Changing a Minibinder Against FliT

The target is the flagellar protein FliT from Caloramator.

Target sequence: MDAFDILAQYKNISLEILKALSDDEFDNLDTLLDKRQALIDILNNKNKNQIKKIIEDLNLLELETKIQNLLNEKLQSLRNQLKNFNEKKSAAKAYTNKENLDSIFLNKKF

Starting binder sequence: MSKIEKIIKKLEKLFKQPTLAYFLFKEFMEEFAEGGPGKFLKALYKSPEKRKEFNELVDWIKKNGSEEEKKELEKYLKKLQ

Predicted structure:
Amino acid sequence: MDAFDILAQYKNISLEILKALSDDEFDNLDTLLDKRQALIDILNNKNKNQIKKIIEDLNLLELETKIQNLLNEKLQSLRNQLKNFNEKKSAAKAYTNKENLDSIFLNKKF
Amino acid sequence: MSKIEKIIKKLEKLFKQPTLAYFLFKEFMEEFAEGGPGKFLKALYKSPEKRKEFNELVDWIKKNGSEEEKKELEKYLKKLQ
């Protein structure tokens, strides 16, 4: 597999990743990431000047910028959703624990 | 683990993957390691094209790189001072 074939596949997988992020379709994301990582690992064995030209010709840095921007947006949104979910869960747990303590005292015994 | 936590972990894995800009930048770091800062800076001074490439990759990584890549970049830039 030559450097062009490697980077052309990298581009195609990166377009799939961008679409998956855009559509909030995360089920196959691990598979796409593993395939893309394998291509980078192979790339270390190839001529660096040839790699640079192909990256420029395929506009791969521009595509990667789009992915990183969308990724940051999605991460920020999901981390906020998780924070809000955990705050609601912690408040509900605290209320439930207080209620259980009161029930023990009232029923006495146990 | 919640569905949200599972998705976040997948996205963090993507964010941590090496970028192509950092892959290209490692060539400059190897040149620096082989010849030292003096030879490296002289090579940059003598070639406007090489300076442009170096600065463009630095700017890209500062803006778009992973936290690990930004830390490694900062470490190497301090050695050039």

None of these binders has been made or tested, and all structures and binding effects are predictions.

How does the starting binder respond to tyrosine in place of Phe15 in helix 1 and glutamine in place of Leu20 in helix 2?

Result: The pair is computed to be strongly unfavorable. Tyr15 rests on target Leu71, as phenylalanine does. Gln20 keeps leucine's neighbors, target Tyr10, Ile55 and Leu60, and adds hydrogen bonds, but loses a backbone bond to Glu64. Burying a polar amide in this oily patch may be costly, though neither change is tested alone.

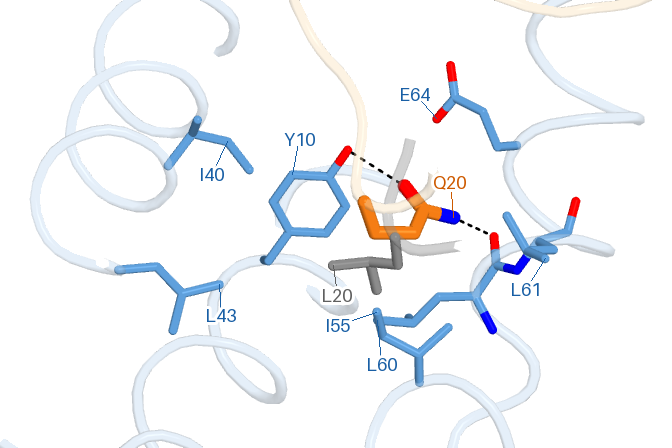
Glutamine (orange) in place of binder Leu20 (gray), with target residues including Tyr10, Ile55 and Leu60 in blue. Throughout, dashed lines are the polar contacts of just the one model drawn; a bond that most other predictions lack is treated as absent in the text.

What follows from leucine in place of Ile7 in helix 1, with glutamine in place of Ala21 in helix 2?

Result: Predicted binding is about the same, and the parent stays. Leu7 meets target Phe26 and Leu78, just as isoleucine does. Where alanine only grazes target Leu61, Gln21 hydrogen-bonds to its backbone and reaches Glu64. Losses elsewhere, including binder Lys13's salt bridge to target Asp34, may offset this.

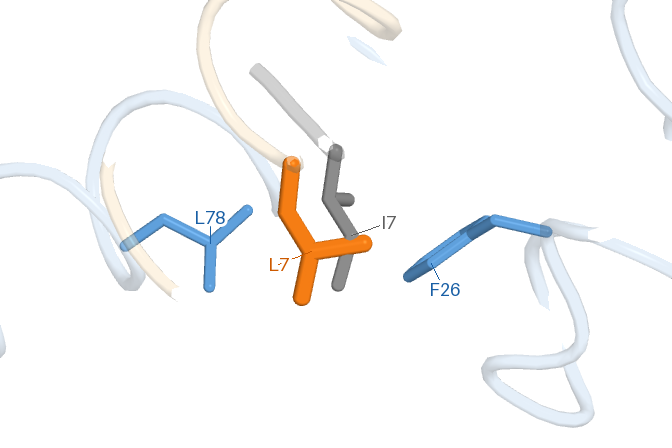
Leucine in place of binder Ile7, beside target Phe26 and Leu78.

How does a design with only phenylalanine in place of Leu20 fare?

Result: It is far less likely to bind, by the model. The ring still touches target Tyr10, Ile55 and Leu60, but the backbone bond to Glu64 disappears. Together with the glutamine design, this suggests a site that suits leucine's shape as well as its oiliness.

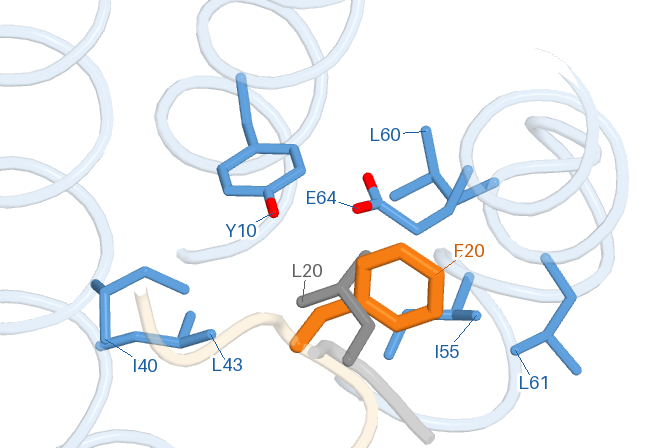
Phenylalanine in place of binder Leu20, near target Tyr10, Ile55, Leu60 and Glu64.

What does proline in place of Leu11, in helix 1, do?

Result: It is predicted to weaken binding severely. Leucine nestles among target Phe26, Leu71, Lys74 and Leu75, whereas the proline design has no reliably modelled placement. Proline lacks the backbone hydrogen a helix needs, so it probably disrupts this one.

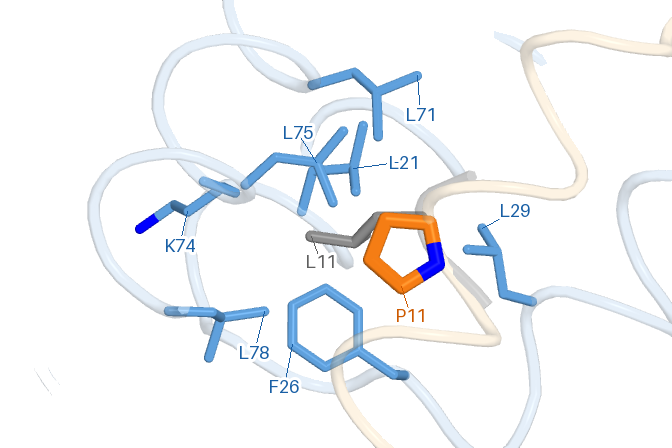
Proline in place of binder Leu11, with target Phe26, Leu71, Lys74 and Leu75.

What happens with glutamate in place of Phe23 in helix 2 and aspartate in place of Glu53 in helix 4?

Result: The prediction hardly moves, so neither change is kept. Phenylalanine lies against target Leu43, Asn44, Lys48 and Ile51, while Glu23 merely brushes Ile40, Asn44 and Lys48. Asp53 preserves the salt bridge to target Lys52. The aromatic ring appears dispensable.

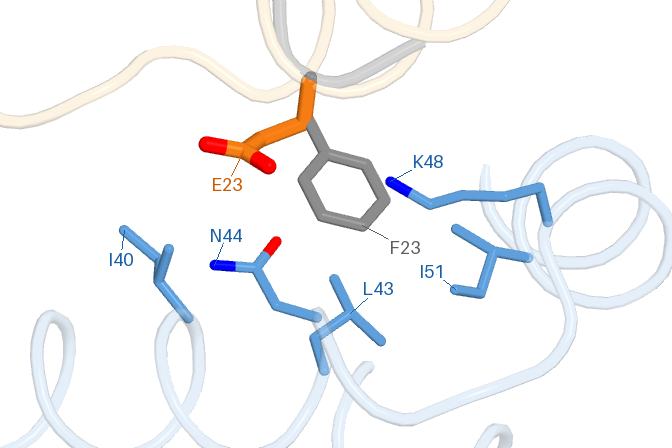
Glutamate in place of binder Phe23, near target Ile40, Asn44 and Lys48.

What is the effect of phenylalanine in place of Leu57, in helix 4?

Result: The model finds this highly unfavorable. Leucine scarcely reaches target Leu61, and phenylalanine makes no stable target contact. Binder Glu53 also loses its salt bridge to target Lys52, so the bulkier ring may disturb how helix 4 sits.

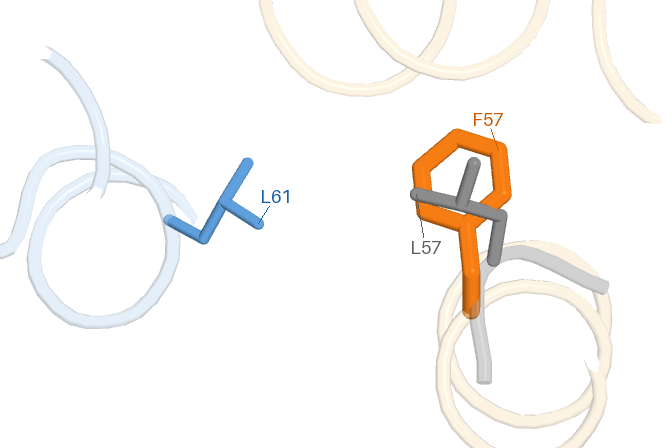
Phenylalanine in place of binder Leu57, near target Leu61.

What about lysine in place of Glu5 in helix 1, plus phenylalanine in place of Pro37 in helix 3?

Result: Together they are predicted to diminish binding sharply. Position 5 touches target Leu82 with either charge, and neither residue at 37 holds a target contact. These contacts do not explain the drop.

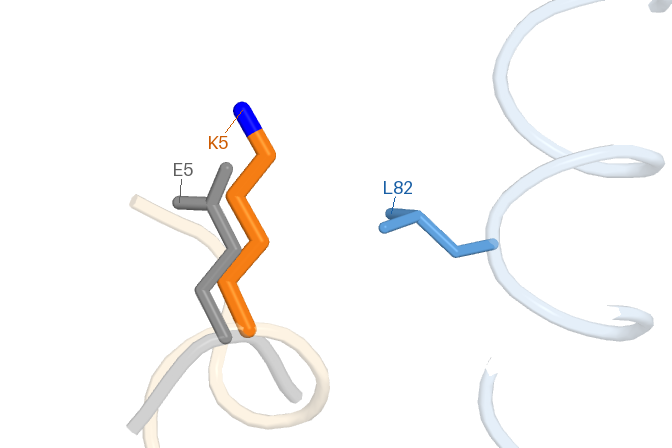
Lysine in place of binder Glu5, beside target Leu82.

How does leucine in place of Phe23 compare with the parent?

Result: It is predicted to strengthen binding, and this design becomes the parent. Leu23 retains target Leu43, Asn44 and Lys48 but gives up Ile51, while binder Gln17 gains contact with target Ile40. A smaller side chain that still reaches Leu43, unlike glutamate, may let the binder settle more comfortably.

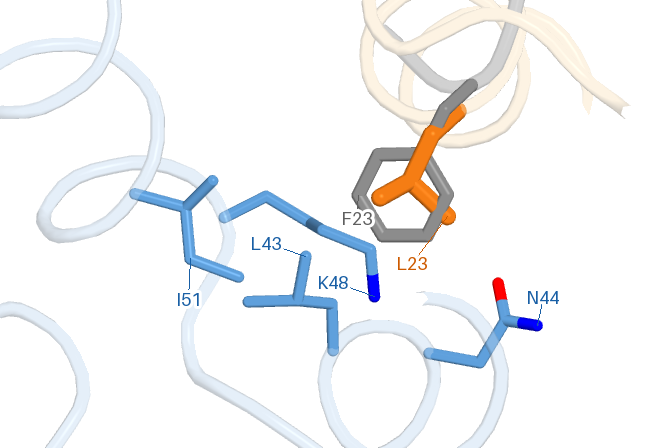
Leucine in place of binder Phe23, with target Leu43, Asn44, Lys48 and Ile51.

On this parent, what does leucine in place of Ile7 do alone?

Result: The change is computed to be very unfavorable. Position 7 still touches target Phe26 and Leu78, but binder Leu14 loses target Ile17 and Leu21, hinting at a shift of helix 1. The earlier neutral design had Gln21 and Phe23, so the effect apparently depends on context.

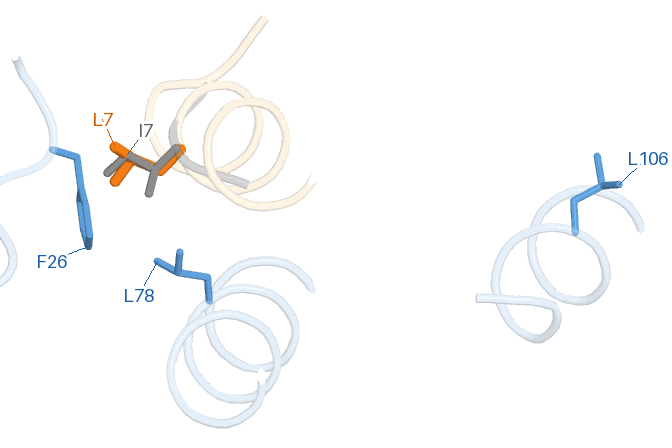
Leucine in place of binder Ile7, with target Phe26, Leu78 and Leu106.

What comes of tryptophan in place of Leu11?

Result: Binding is predicted to weaken greatly. Tryptophan keeps target Phe26, Leu71 and Leu75 and exchanges Lys74 for Leu21 and Leu29. However, binder Ile7 loses its contact with target Phe26, and binder Lys10 loses its hydrogen bond to that residue's backbone. The large ring may wedge its neighbors away.

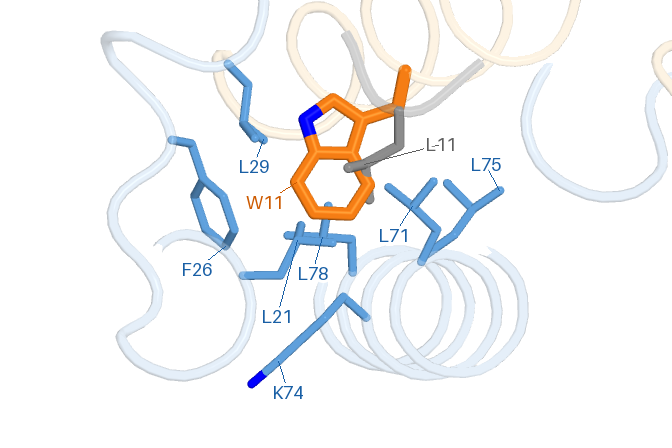
Tryptophan in place of binder Leu11, among target Leu21, Phe26, Leu29, Leu71 and Leu75.

How does helix 1 take lysine in place of Ile7 and arginine in place of Phe15?

Result: This design is more likely to bind, by the model, and both changes carry forward. Lys7 keeps target Phe26 and Leu78. Arg15 keeps target Leu71 and adds Leu75, despite lying near the similarly charged Arg79. Their long carbon stems may cover oily surface while their charged tips stay in water. Neither can be credited separately.

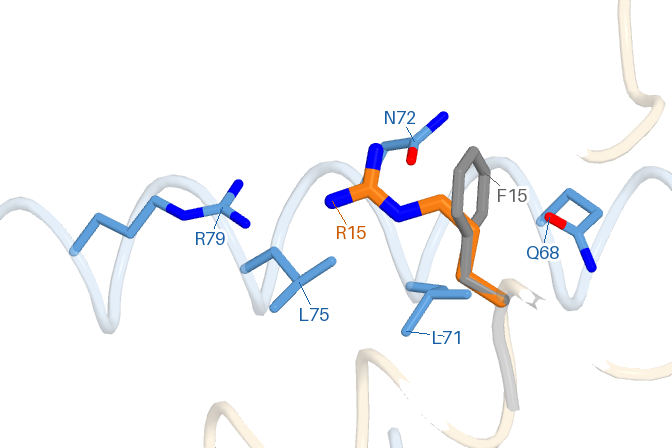
Arginine in place of binder Phe15, near target Leu71, Leu75 and Arg79.

What follows from histidine in place of Gln17, in the loop after helix 1, and tryptophan in place of Leu57?

Result: Predicted binding is greatly diminished. His17 still hydrogen-bonds to target Arg36, but lacks glutamine's bond to the Leu33 backbone and its contact with Ile40. Trp57 touches target Lys52 instead of grazing Leu61. Either change could be responsible, though a ring at 57 is already unfavorable on its own.

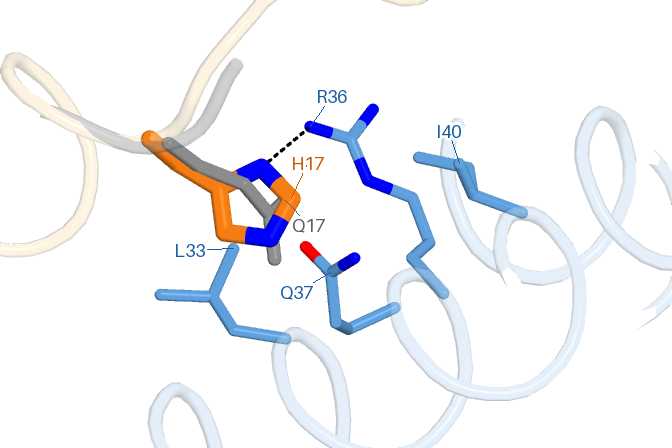
Histidine in place of binder Gln17, with target Leu33, Arg36 and Ile40.

What do arginine in place of Lys13 in helix 1 and phenylalanine in place of Tyr76 in helix 5 do?

Result: They are predicted to boost binding, giving a new parent. Arg13 retains lysine's salt bridges to target Asp30 and Asp34 and its contact with Leu33, and adds a hydrogen bond to the Asp30 backbone. Neither residue at 76 makes lasting target contact, so arginine's broader hydrogen-bonding group is the likelier, though unproven, cause.

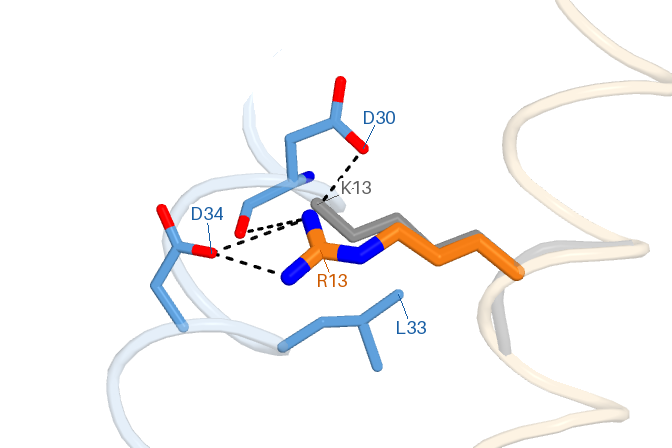
Arginine in place of binder Lys13, beside target Asp30, Leu33 and Asp34.

How does the design fare with isoleucine in place of Leu23 and glutamine in place of Leu57?

Result: It is much less likely to bind, by the model. Ile23 keeps target Lys48 but trades Leu43 and Asn44 for Ile40. Gln57 has no consistent target contact, and binder Trp60 loses its bond to the target Leu61 backbone. The blame cannot be divided, but Leu57 may help hold the binder's own helices in position.

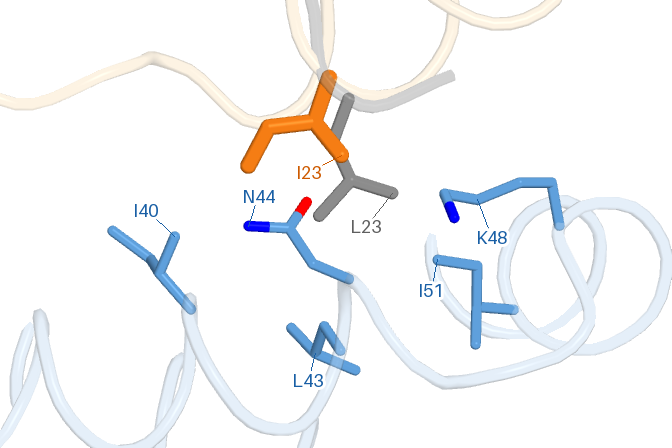
Isoleucine in place of binder Leu23, near target Ile40, Leu43, Asn44 and Lys48.

What is the effect of phenylalanine in place of Leu24, in helix 2?

Result: A large weakening of binding is predicted. The ring keeps target Lys52 and Ile55 and adds Lys48. Yet binder Leu23 loses target Leu43, and binder Lys26 loses its hydrogen bond to target Asn44, suggesting that the extra bulk displaces the helix.

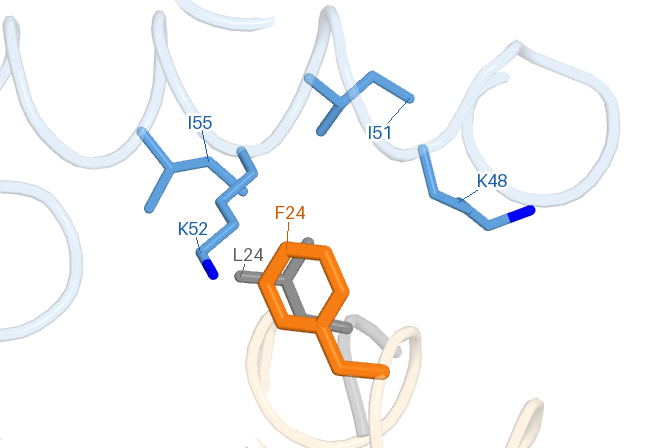
Phenylalanine in place of binder Leu24, with target Lys48, Lys52 and Ile55.

What happens with lysine in place of Arg13 and phenylalanine in place of Arg15?

Result: Restoring these starting residues is computed to be unfavorable, and the parent stays. Lys13 keeps both salt bridges but loses the bond to the target Asp30 backbone. Phe15 keeps target Leu71 but loses the hydrogen bond that Arg15 makes to Asn72 in this parent. At least one arginine evidently helps.

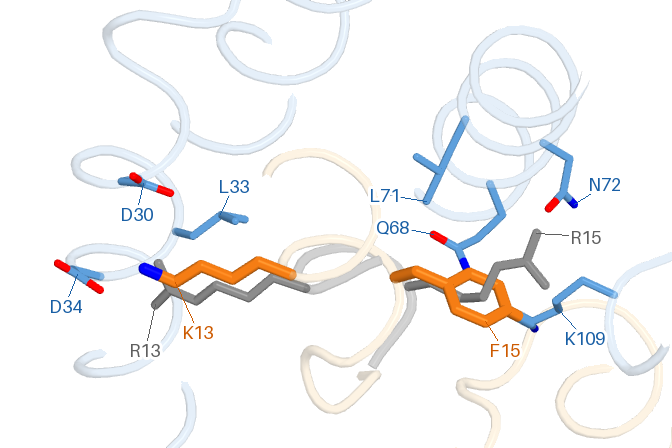
Lysine and phenylalanine in place of binder Arg13 and Arg15, with target residues including Asp30, Asp34, Leu71 and Asn72.

The best design carries Lys7, Arg13, Arg15, Leu23 and Phe76. Its interface is modelled with confidence, and it is predicted to bind far more strongly than the starting binder.

Final binder sequence: MSKIEKKIKKLERLRKQPTLAYLLFKEFMEEFAEGGPGKFLKALYKSPEKRKEFNELVDWIKKNGSEEEKKELEKFLKKLQ

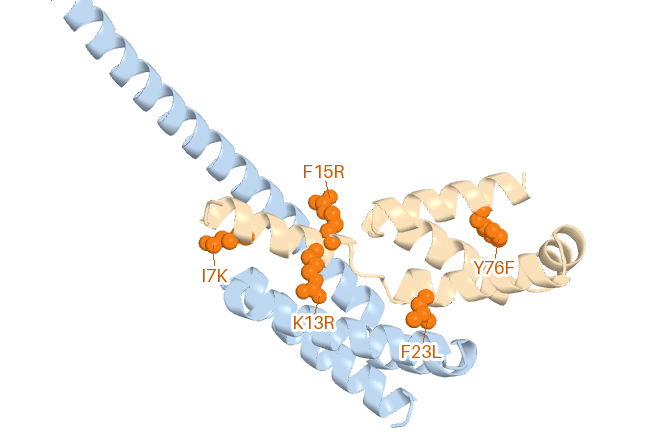
The final complex, with the target pale blue, the binder pale orange and the changed side chains as orange spheres.

Against FliT, the predictions favor medium-sized hydrophobic side chains at the heart of the interface. Binder Ile4, Ile8, Leu11 and Leu14 cover the oily surface that includes target Leu21, Phe26, Leu71, Leu78 and Leu82. Binder Leu20, Leu23 and Leu24 cover target Tyr10, Leu43, Ile55 and Leu60.

Around them, the predictions favor long polar side chains: Arg13 at target Asp30 and Asp34, Gln17 at Leu33 and Arg36, and Lys7 and Arg15, introduced as a pair, across Phe26 and Leu71. They disfavor proline at binder position 11, aromatic rings at 11, 20, 24 and 57, and, on the Leu23 parent, leucine at 7. Leu57 is best kept despite its slight target contact, since every design that replaces it is predicted to bind much more weakly.